# Redesigning a nanobody against a halobacterial DUF3006 protein

The surface this nanobody covered had two neighboring parts: the exposed edge of a β-strand, and a short stretch of helix and loop carrying an aspartate between prolines. Both belong to the target, a DUF3006 family protein from Halobacteria.

Target sequence: MSTYTAVVDRIVDGETAVLLLEESDGHDTQLDLPAGDLPTDAQREGAVLTVTLVDGAVTSIQYQPTATHERRESAQKRLDRLSTPLRERNEESADDGAEHDS

Starting nanobody: QVQLVESGGGSVQAGGSLRLSCAASGSGLVSLRMGWYRQAPGKQRELVAAINKDGSANYADFVKGRFTISRDNAKNTVYLQMNSLKPEDTAVYYCKAIAYPSDNPDEVYVYWGQGTQVTVSS

The two are predicted to dock like this:
């Protein structure tokens, strides 16, 4: 029995969900399944899931709405920092275009 | 909690027909989405057809109107009528069921059958 955090990377043609299963060594494994097999509120790009496999077969899928919200907020905060008006960036000495280490 | 038993597989000549059945049994059989997948040797398992509890269905493009999925909710059984069979339809066909617990919309459970062989001779 193996449990993975997964993210819905994309939905192809409204029919196929492409999941990225996050491995402990930092590599992602792609898993495709029908979008309709997901919990209803997880049938969208960016949804965070917990996926359980037994002998290589999916046996349960749990949508994680709190983790989904947290990941979206973190991504939005990074985008907001990159979209800071140029005047503010110059005051922060961003002459070379600041690279932000998250 | 849910067991799936497939039947109806076998050998048939190209152009022929087969009807697969998959019966679900056990506890918690409310609100099942069911479907058929197939796997040929050396290939990945692929969707053939799926049917929701309300009877709405979707099909893989390769089906092209040759297969029909249906269900009998009183028996918790799903059927796949396979017509105009081609040698490329040769595969093990698996039943899959998705259970949606009524009190937890964020969770689904997935059950698989053991598979039934379909062989189509030219």
């Amino acid at each position: 029995m193996s449990t993975y955090t997964a993210v819905v990377d994309r939905i192809v043609d409204g029919e196929t969900a492409v999941l990225l299963l996050e491995e402990s060594d930092g590599h992602d494994t792609q898993l495709d399944l029908p979008a309709g097999d997901l919990p209803t509120d997880a049938q969208r790009e960016g949804a965070v899931l917990t996926v359980t496999l037994v002998d290589g077969a999916v046996t349960s899928i749990q949508y994680q709405p709190t983790a989904t919200h947290e990941r979206r907020e973190s991504a939005q905060k990074r985008l907001d920092r990159l979209s800071t008006p140029l005047r503010e960036r110059n005051e922060e000495s961003a002459d070379d275009g600041a690279e932000h280490d998250s | 909690q849910v067991q799936l038993v497939e039947s109806g597989g076998g050998s048939v000549q190209a152009g022929g027909s087969l009807r697969l059945s998959c019966a679900a049994s056990g506890s918690g059989l409310v609100s099942l989405r069911m479907g058929w997948y197939r796997q040929a040797p050396g290939k990945q398992r692929e969707l053939v057809a799926a049917i929701n509890k309300d009877g709405s269905a979707n099909y893989a493009d390769f089906v092209k109107g040759r297969f029909t999925i249906s269900r009998d909710n009183a028996k918790n059984t799903v059927y796949l009528q396979m017509n105009s069979l081609k040698p490329e339809d040769t595969a093990v066909y698996y039943c899959k069921a998705i259970a949606y617990p009524s009190d937890n919309p964020d969770e689904v459970y997935v059950y698989w059958g053991q598979g039934t062989q379909v062989t189509v001779s030219s």

Residues are numbered sequentially along each chain, without an antibody numbering scheme. All structures and binding changes here were computed by a structure prediction model, and none was measured.

In the starting complex, the binder's CDR3 lay along the target strand, with D106, V108 and V110 making backbone hydrogen bonds to target Y63, I61 and T59, respectively. Nearby, the binder's R33 and K96 formed salt bridges with target D37, and its framework residue Y37 added a hydrogen bond to the same aspartate. Each variant was built on and compared with the best design so far, called the template.

## V108K

The binder's V108 rested against target P39 and I61, and the first variant made it lysine. The predicted effect was strongly negative. The model could no longer place the binder with confidence, so there were no contacts to interpret. A long, charged side chain plausibly suits this nonpolar spot poorly.

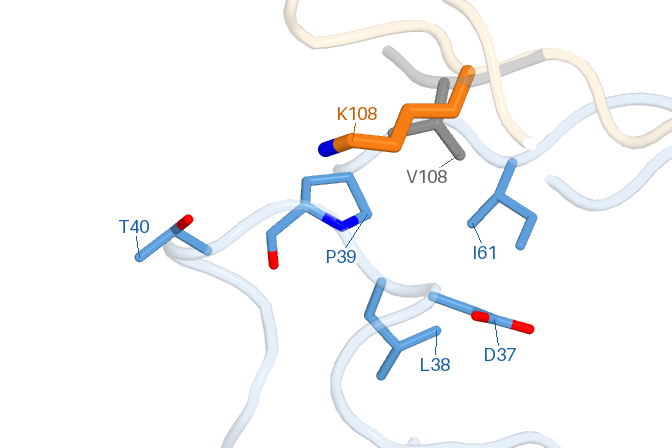
V108K beside target D37, L38, P39, T40 and I61, with the old side chain gray, the new one orange and target residues blue. Here and below, any dashes link polar atoms that lie close in one sampled model; the text goes by what most predictions agree on, which may be fewer bonds.

## E107T

Binder E107, which lay against target Q62, became threonine. This variant was more likely to bind, by the model, and became the template. T107 only grazed target I61 and Q62, and binder D106 lost a backbone hydrogen bond to Q62, so the contacts did not explain the gain. Threonine's preference for strands may have helped, as may removing a negative charge near an acidic target.

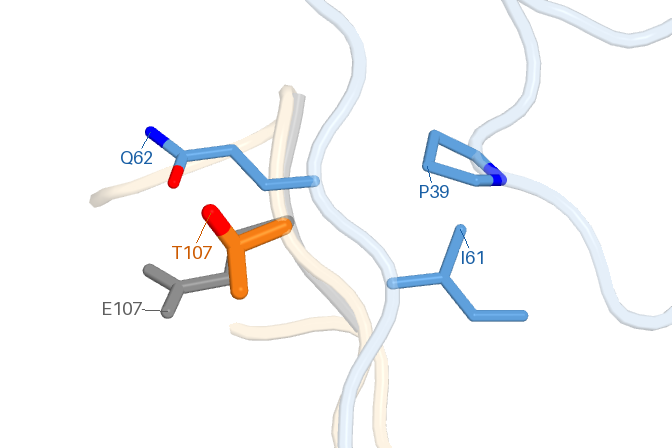
E107T with target P39, I61 and Q62.

## I98V and V108W

Binder I98, touching target D37, was shortened to valine, while V108, against target P39 and I61, grew to tryptophan. Together they had a negative predicted effect. V98 still touched D37. W108 spread over target D37 through T40 and kept its backbone bond, but stopped packing against I61. Binder Y100 and W112 also lost hydrogen bonds to the target backbone. The large ring may have shifted the loop, though either substitution could have contributed.

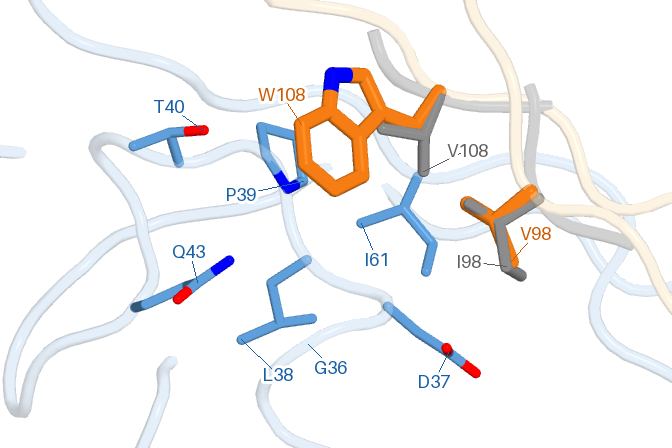
V108W and I98V with target G36 through T40, Q43 and I61.

## V108F and V110I

Both strand valines changed here: binder V108, against target P39 and I61, and V110, against target V58 and T59. The model judged the variant much less likely to bind. F108 added contacts with target D37 and L38, I110 traded its former packing for I61, and binder Y100 lost its bond to target G36. Both residues kept their backbone bonds, so the trouble probably lay in side-chain fit.

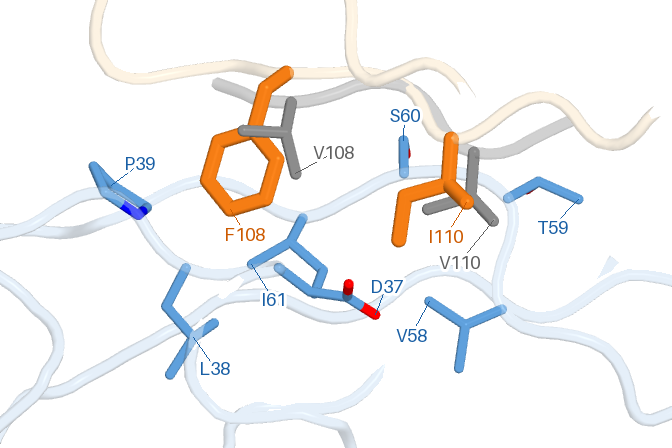
V108F and V110I with target D37 through P39 and V58 through I61.

## V110F

Binder V110, lying on target V58 and T59, was replaced by phenylalanine alone. The predicted effect was about neutral, and the template kept its valine. F110 preserved the old contacts and also reached target D37 and I61. There seemed to be room for a ring here, although the extra contact brought no clear benefit.

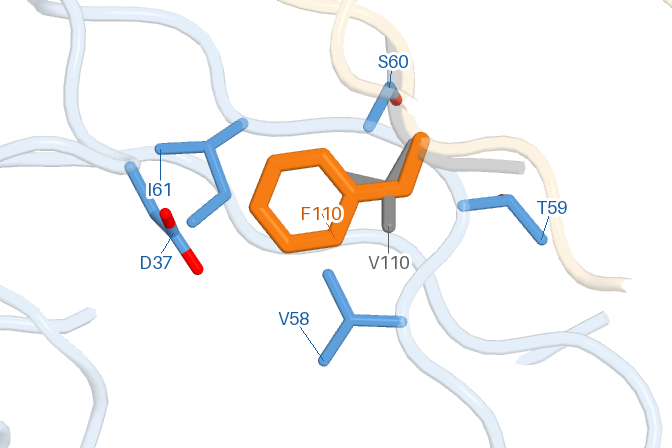
V110F with target D37 and V58 through I61.

## R33Y and D106E

Binder R33 touched target G36 and formed a salt bridge with D37. Binder D106 lay on target Y63, close to the like charge of D41. Changing them to tyrosine and glutamate had a large negative predicted effect. Y33 made no consistent contact, E106 moved its packing from Y63 to target P65, and binder V108 came away from I61. Losing the salt bridge is a likely cause, but it was not tested separately.

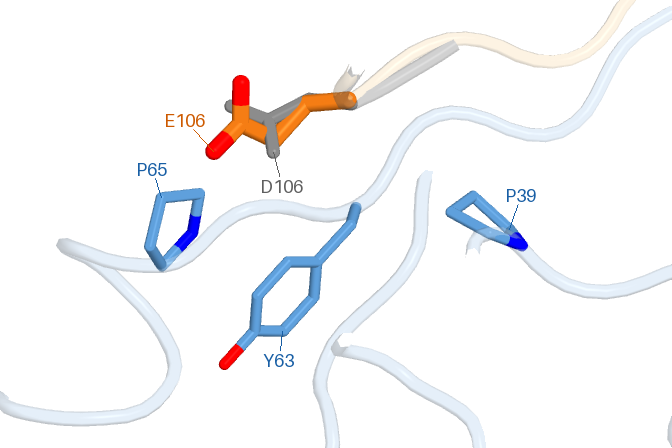
D106E with target P39, Y63 and P65.

## D106W and V108M

Tryptophan replaced binder D106, beside target Y63 and D41, and methionine replaced V108, against target P39 and I61. By the model, binding became far less likely. W106 looked well placed, hydrogen-bonding to D41 and touching Y63 and P65. However, M108 no longer packed against I61, and binder Y100 lost its bond to target G36. A flexible methionine may be a poor stand-in for compact valine, though the pair left the cause open.

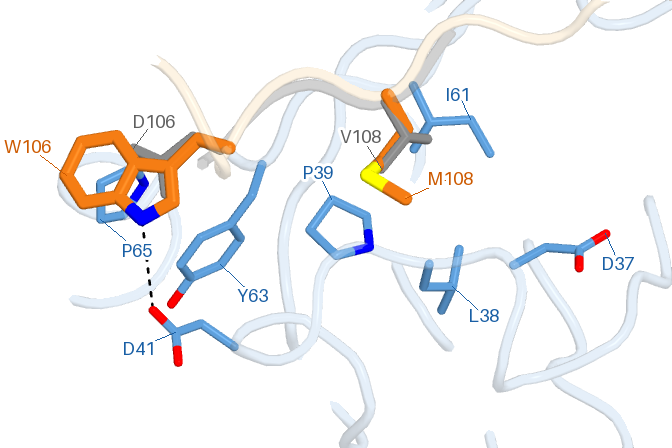
D106W and V108M with target D37 through P39, D41, I61, Y63 and P65.

## V108W

This variant put tryptophan alone in place of binder V108, the partner of target P39 and I61. The predicted effect was sharply negative, and the model found no reliable arrangement of the complex. Tryptophan was therefore unfavorable without any change at position 98, probably because of its bulk.

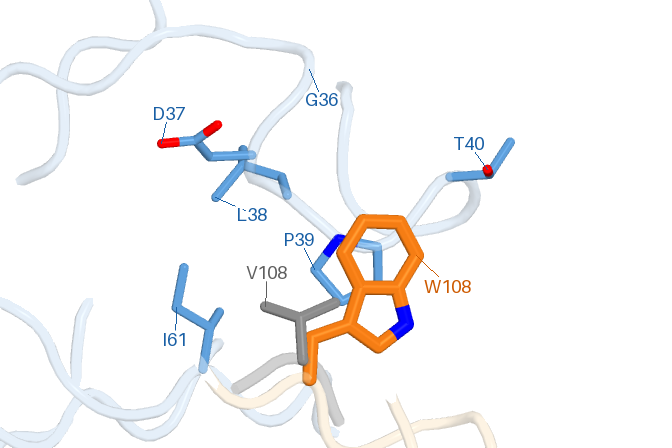
V108W with target G36 through T40 and I61.

## I98R and D106N

Binder I98, against target D37, became arginine, and D106, on target Y63 and near D41, became asparagine. The variant came out less likely to bind in the model. R98 formed a salt bridge with D37 and a hydrogen bond to the G36 backbone, while N106 removed the like-charge pairing. But binder R33 lost its own salt bridge, and V108 and V110 lost packing against target I61 and V58, respectively. The new arginine may simply have displaced the old one at an already crowded aspartate.

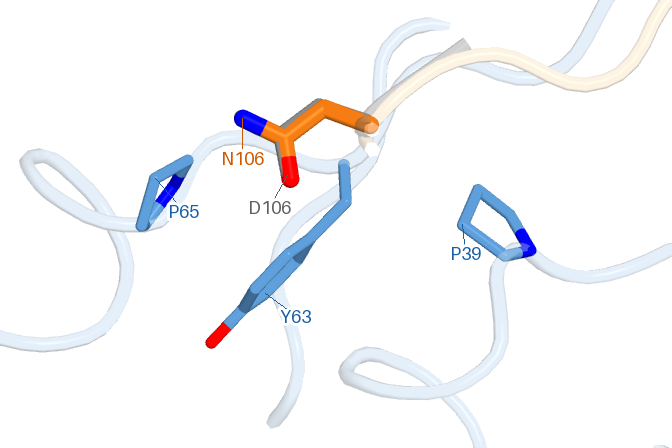
D106N with target P39, Y63 and P65.

## V108F

Phenylalanine was next tried alone in place of binder V108, which sat on target P39 and I61. Its predicted effect was strongly negative. F108 held the backbone bond but packed against target L38 and P39, leaving I61. As with tryptophan, the ring seemed too large to sit where valine had.

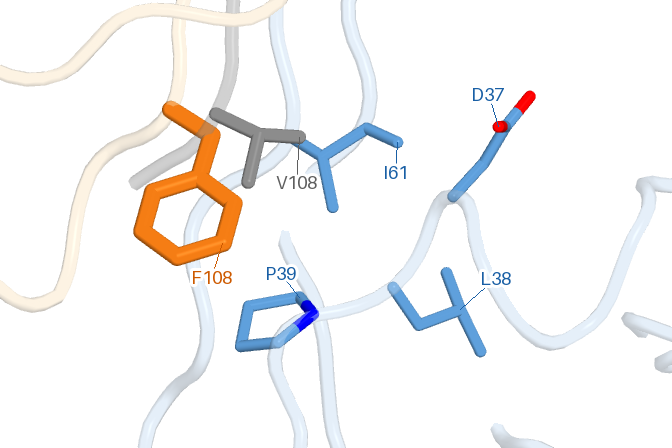
V108F with target D37 through P39 and I61.

## Y100M and T107I

Binder Y100 hydrogen-bonded to the backbone of target G36, and T107 brushed target I61 and Q62. They became methionine and isoleucine. The predicted effect was positive, and both substitutions entered the template. M100 only skimmed target G36 and L38, so the tyrosine's bond proved dispensable here. I107 settled against Q62, and binder D106 regained its backbone bond to that residue, although W112 lost one to target V58. Isoleucine may have offered a strand-friendly shape with more surface than threonine, but neither change was isolated.

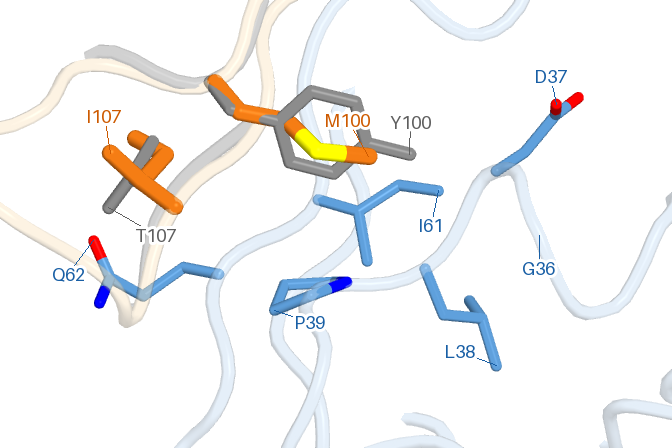
T107I and Y100M with target G36 through P39, I61 and Q62.

## V108F on the updated template

Binder V108 still touched target P39 and I61 when it was again changed to phenylalanine. The model rated this variant less likely to bind. F108 lay over target D37, L38 and P39 without packing against I61, and binder D106 lost its bond to Q62. The preference for a small side chain apparently survived the changes around it.

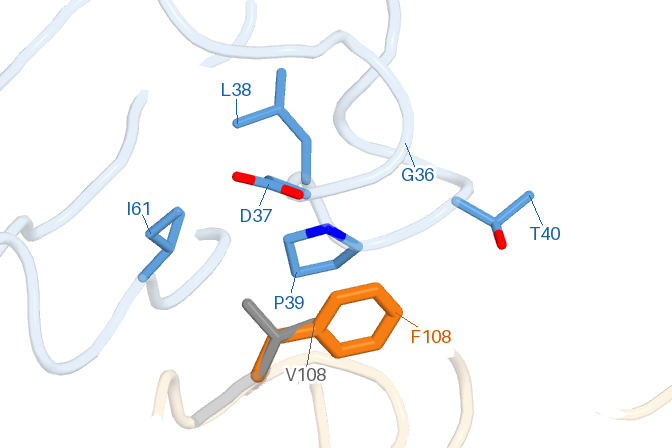
V108F with target G36 through T40 and I61.

## I98L

Binder I98, in contact with target D37, became its isomer leucine. The predicted effect was negative. L98 still touched D37, but binder R33 lost its salt bridge and V108 lost its packing against target I61. Isoleucine's particular shape may help hold these neighbors in position.

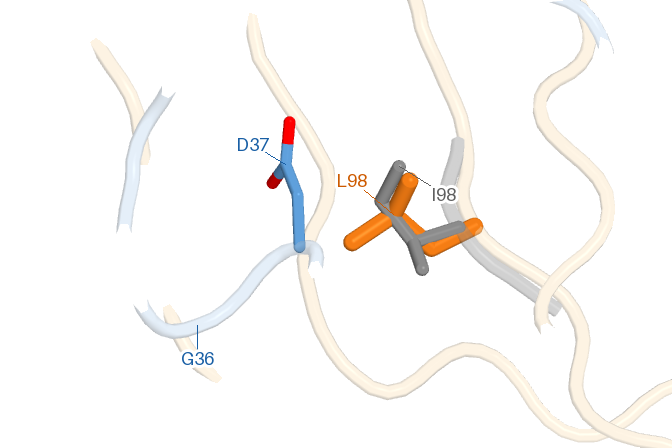
I98L with target G36 and D37.

## D106N and V110F

Binder D106 now touched target Y63 and P65 and bonded to Q62, still near D41, while V110 lay on target V58 and T59. With asparagine and phenylalanine in their places, the variant was more likely to bind, by the model, and became the template. N106 gave up the Q62 bond but kept its other contacts without the like-charge pairing. F110 extended to target L33, D37 and I61. Charge relief and broader packing may both have helped. V110F alone had been neutral, but on an earlier template, so the credit could not be divided.

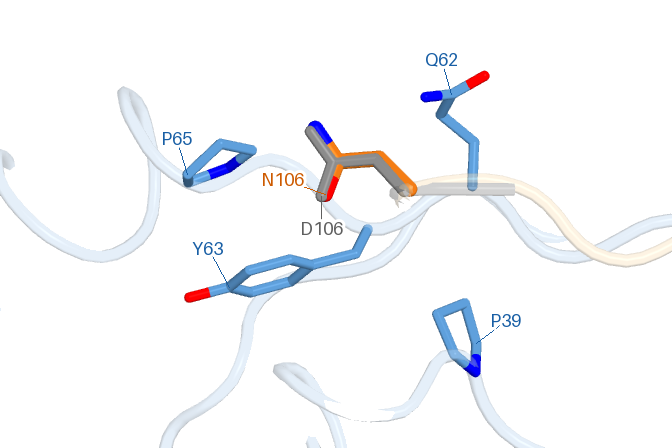
D106N with target P39, Q62, Y63 and P65.

## Y109F and F110L

Binder Y109, against target S60, became phenylalanine, and F110, spanning target L33, D37, V58, T59 and I61, became leucine. The pair had a negative predicted effect. F109 still touched S60. L110 stayed on the strand but no longer reached L33 or D37, and binder Y37 lost its contacts with target P34 and D37. The ring at 110 may have supported that region, though a role for the missing Y109 hydroxyl could not be excluded.

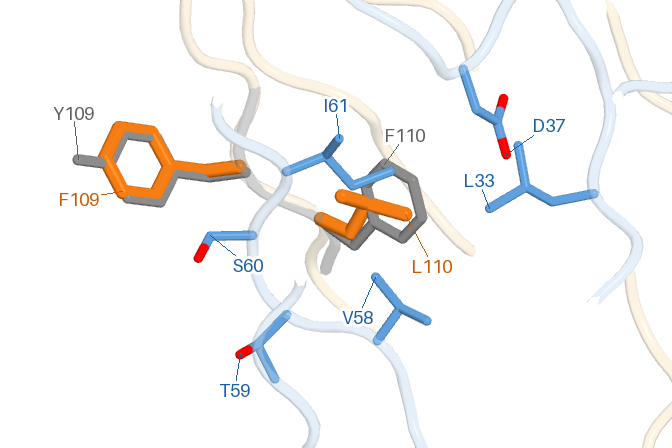
F110L and Y109F with target L33, D37 and V58 through I61.

## R33S and N104S

Serine replaced both binder R33, which touched target G36 and paired with D37, and N104, which lightly touched target Q62. Binding was far less likely according to the model, and the template was kept. Neither serine held a stable contact, while binder V108 and F110 pulled away from target I61 and L33, respectively. Since N104 had made so little contact, the missing arginine is the likelier explanation.

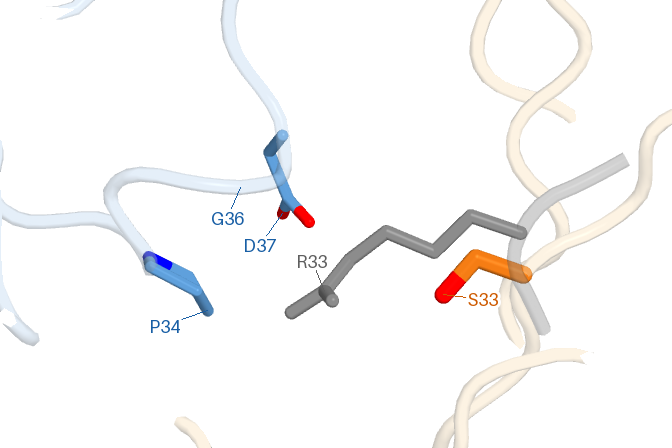
R33S with target P34, G36 and D37.

## The final design

The best design came from the D106N and V110F variant. It differed from the start by Y100M, D106N, E107I and V110F. By the model, it was much more likely to bind than the starting nanobody, and its interface was predicted with confidence.

Final nanobody: QVQLVESGGGSVQAGGSLRLSCAASGSGLVSLRMGWYRQAPGKQRELVAAINKDGSANYADFVKGRFTISRDNAKNTVYLQMNSLKPEDTAVYYCKAIAMPSDNPNIVYFYWGQGTQVTVSS

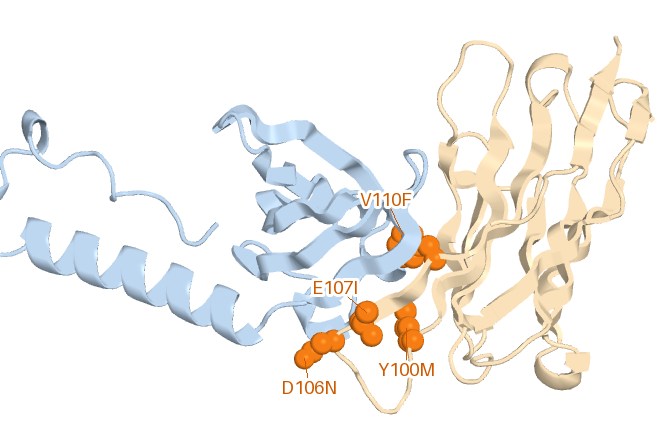
The final complex, with the target pale blue, the binder pale orange and the side chains that differ from the start as orange spheres.

## What this target wants from a binder

The predictions favor a CDR3 that pairs with the target's strand edge, through backbone bonds from binder positions 106, 108 and 110 to target Y63, I61 and T59. Position 108 preferred compact valine against target P39 and I61. Position 110 had more room and accepted phenylalanine. Uncharged residues featured in the gains at 106 and 107, with asparagine on target Y63 and P65 and isoleucine on Q62.

Around target D37, the predictions favor keeping the binder's R33 and K96 salt bridges and Y37 hydrogen bond, with isoleucine at 98 alongside. Binder Y37 and L47 also covered target P34, although neither they nor K96 were varied.

The changes to avoid, by the model, are bulk or charge at 108 and anything that costs R33 its salt bridge. Extra contacts were a poor guide on their own, since several variants gained them while disturbing the fit nearby.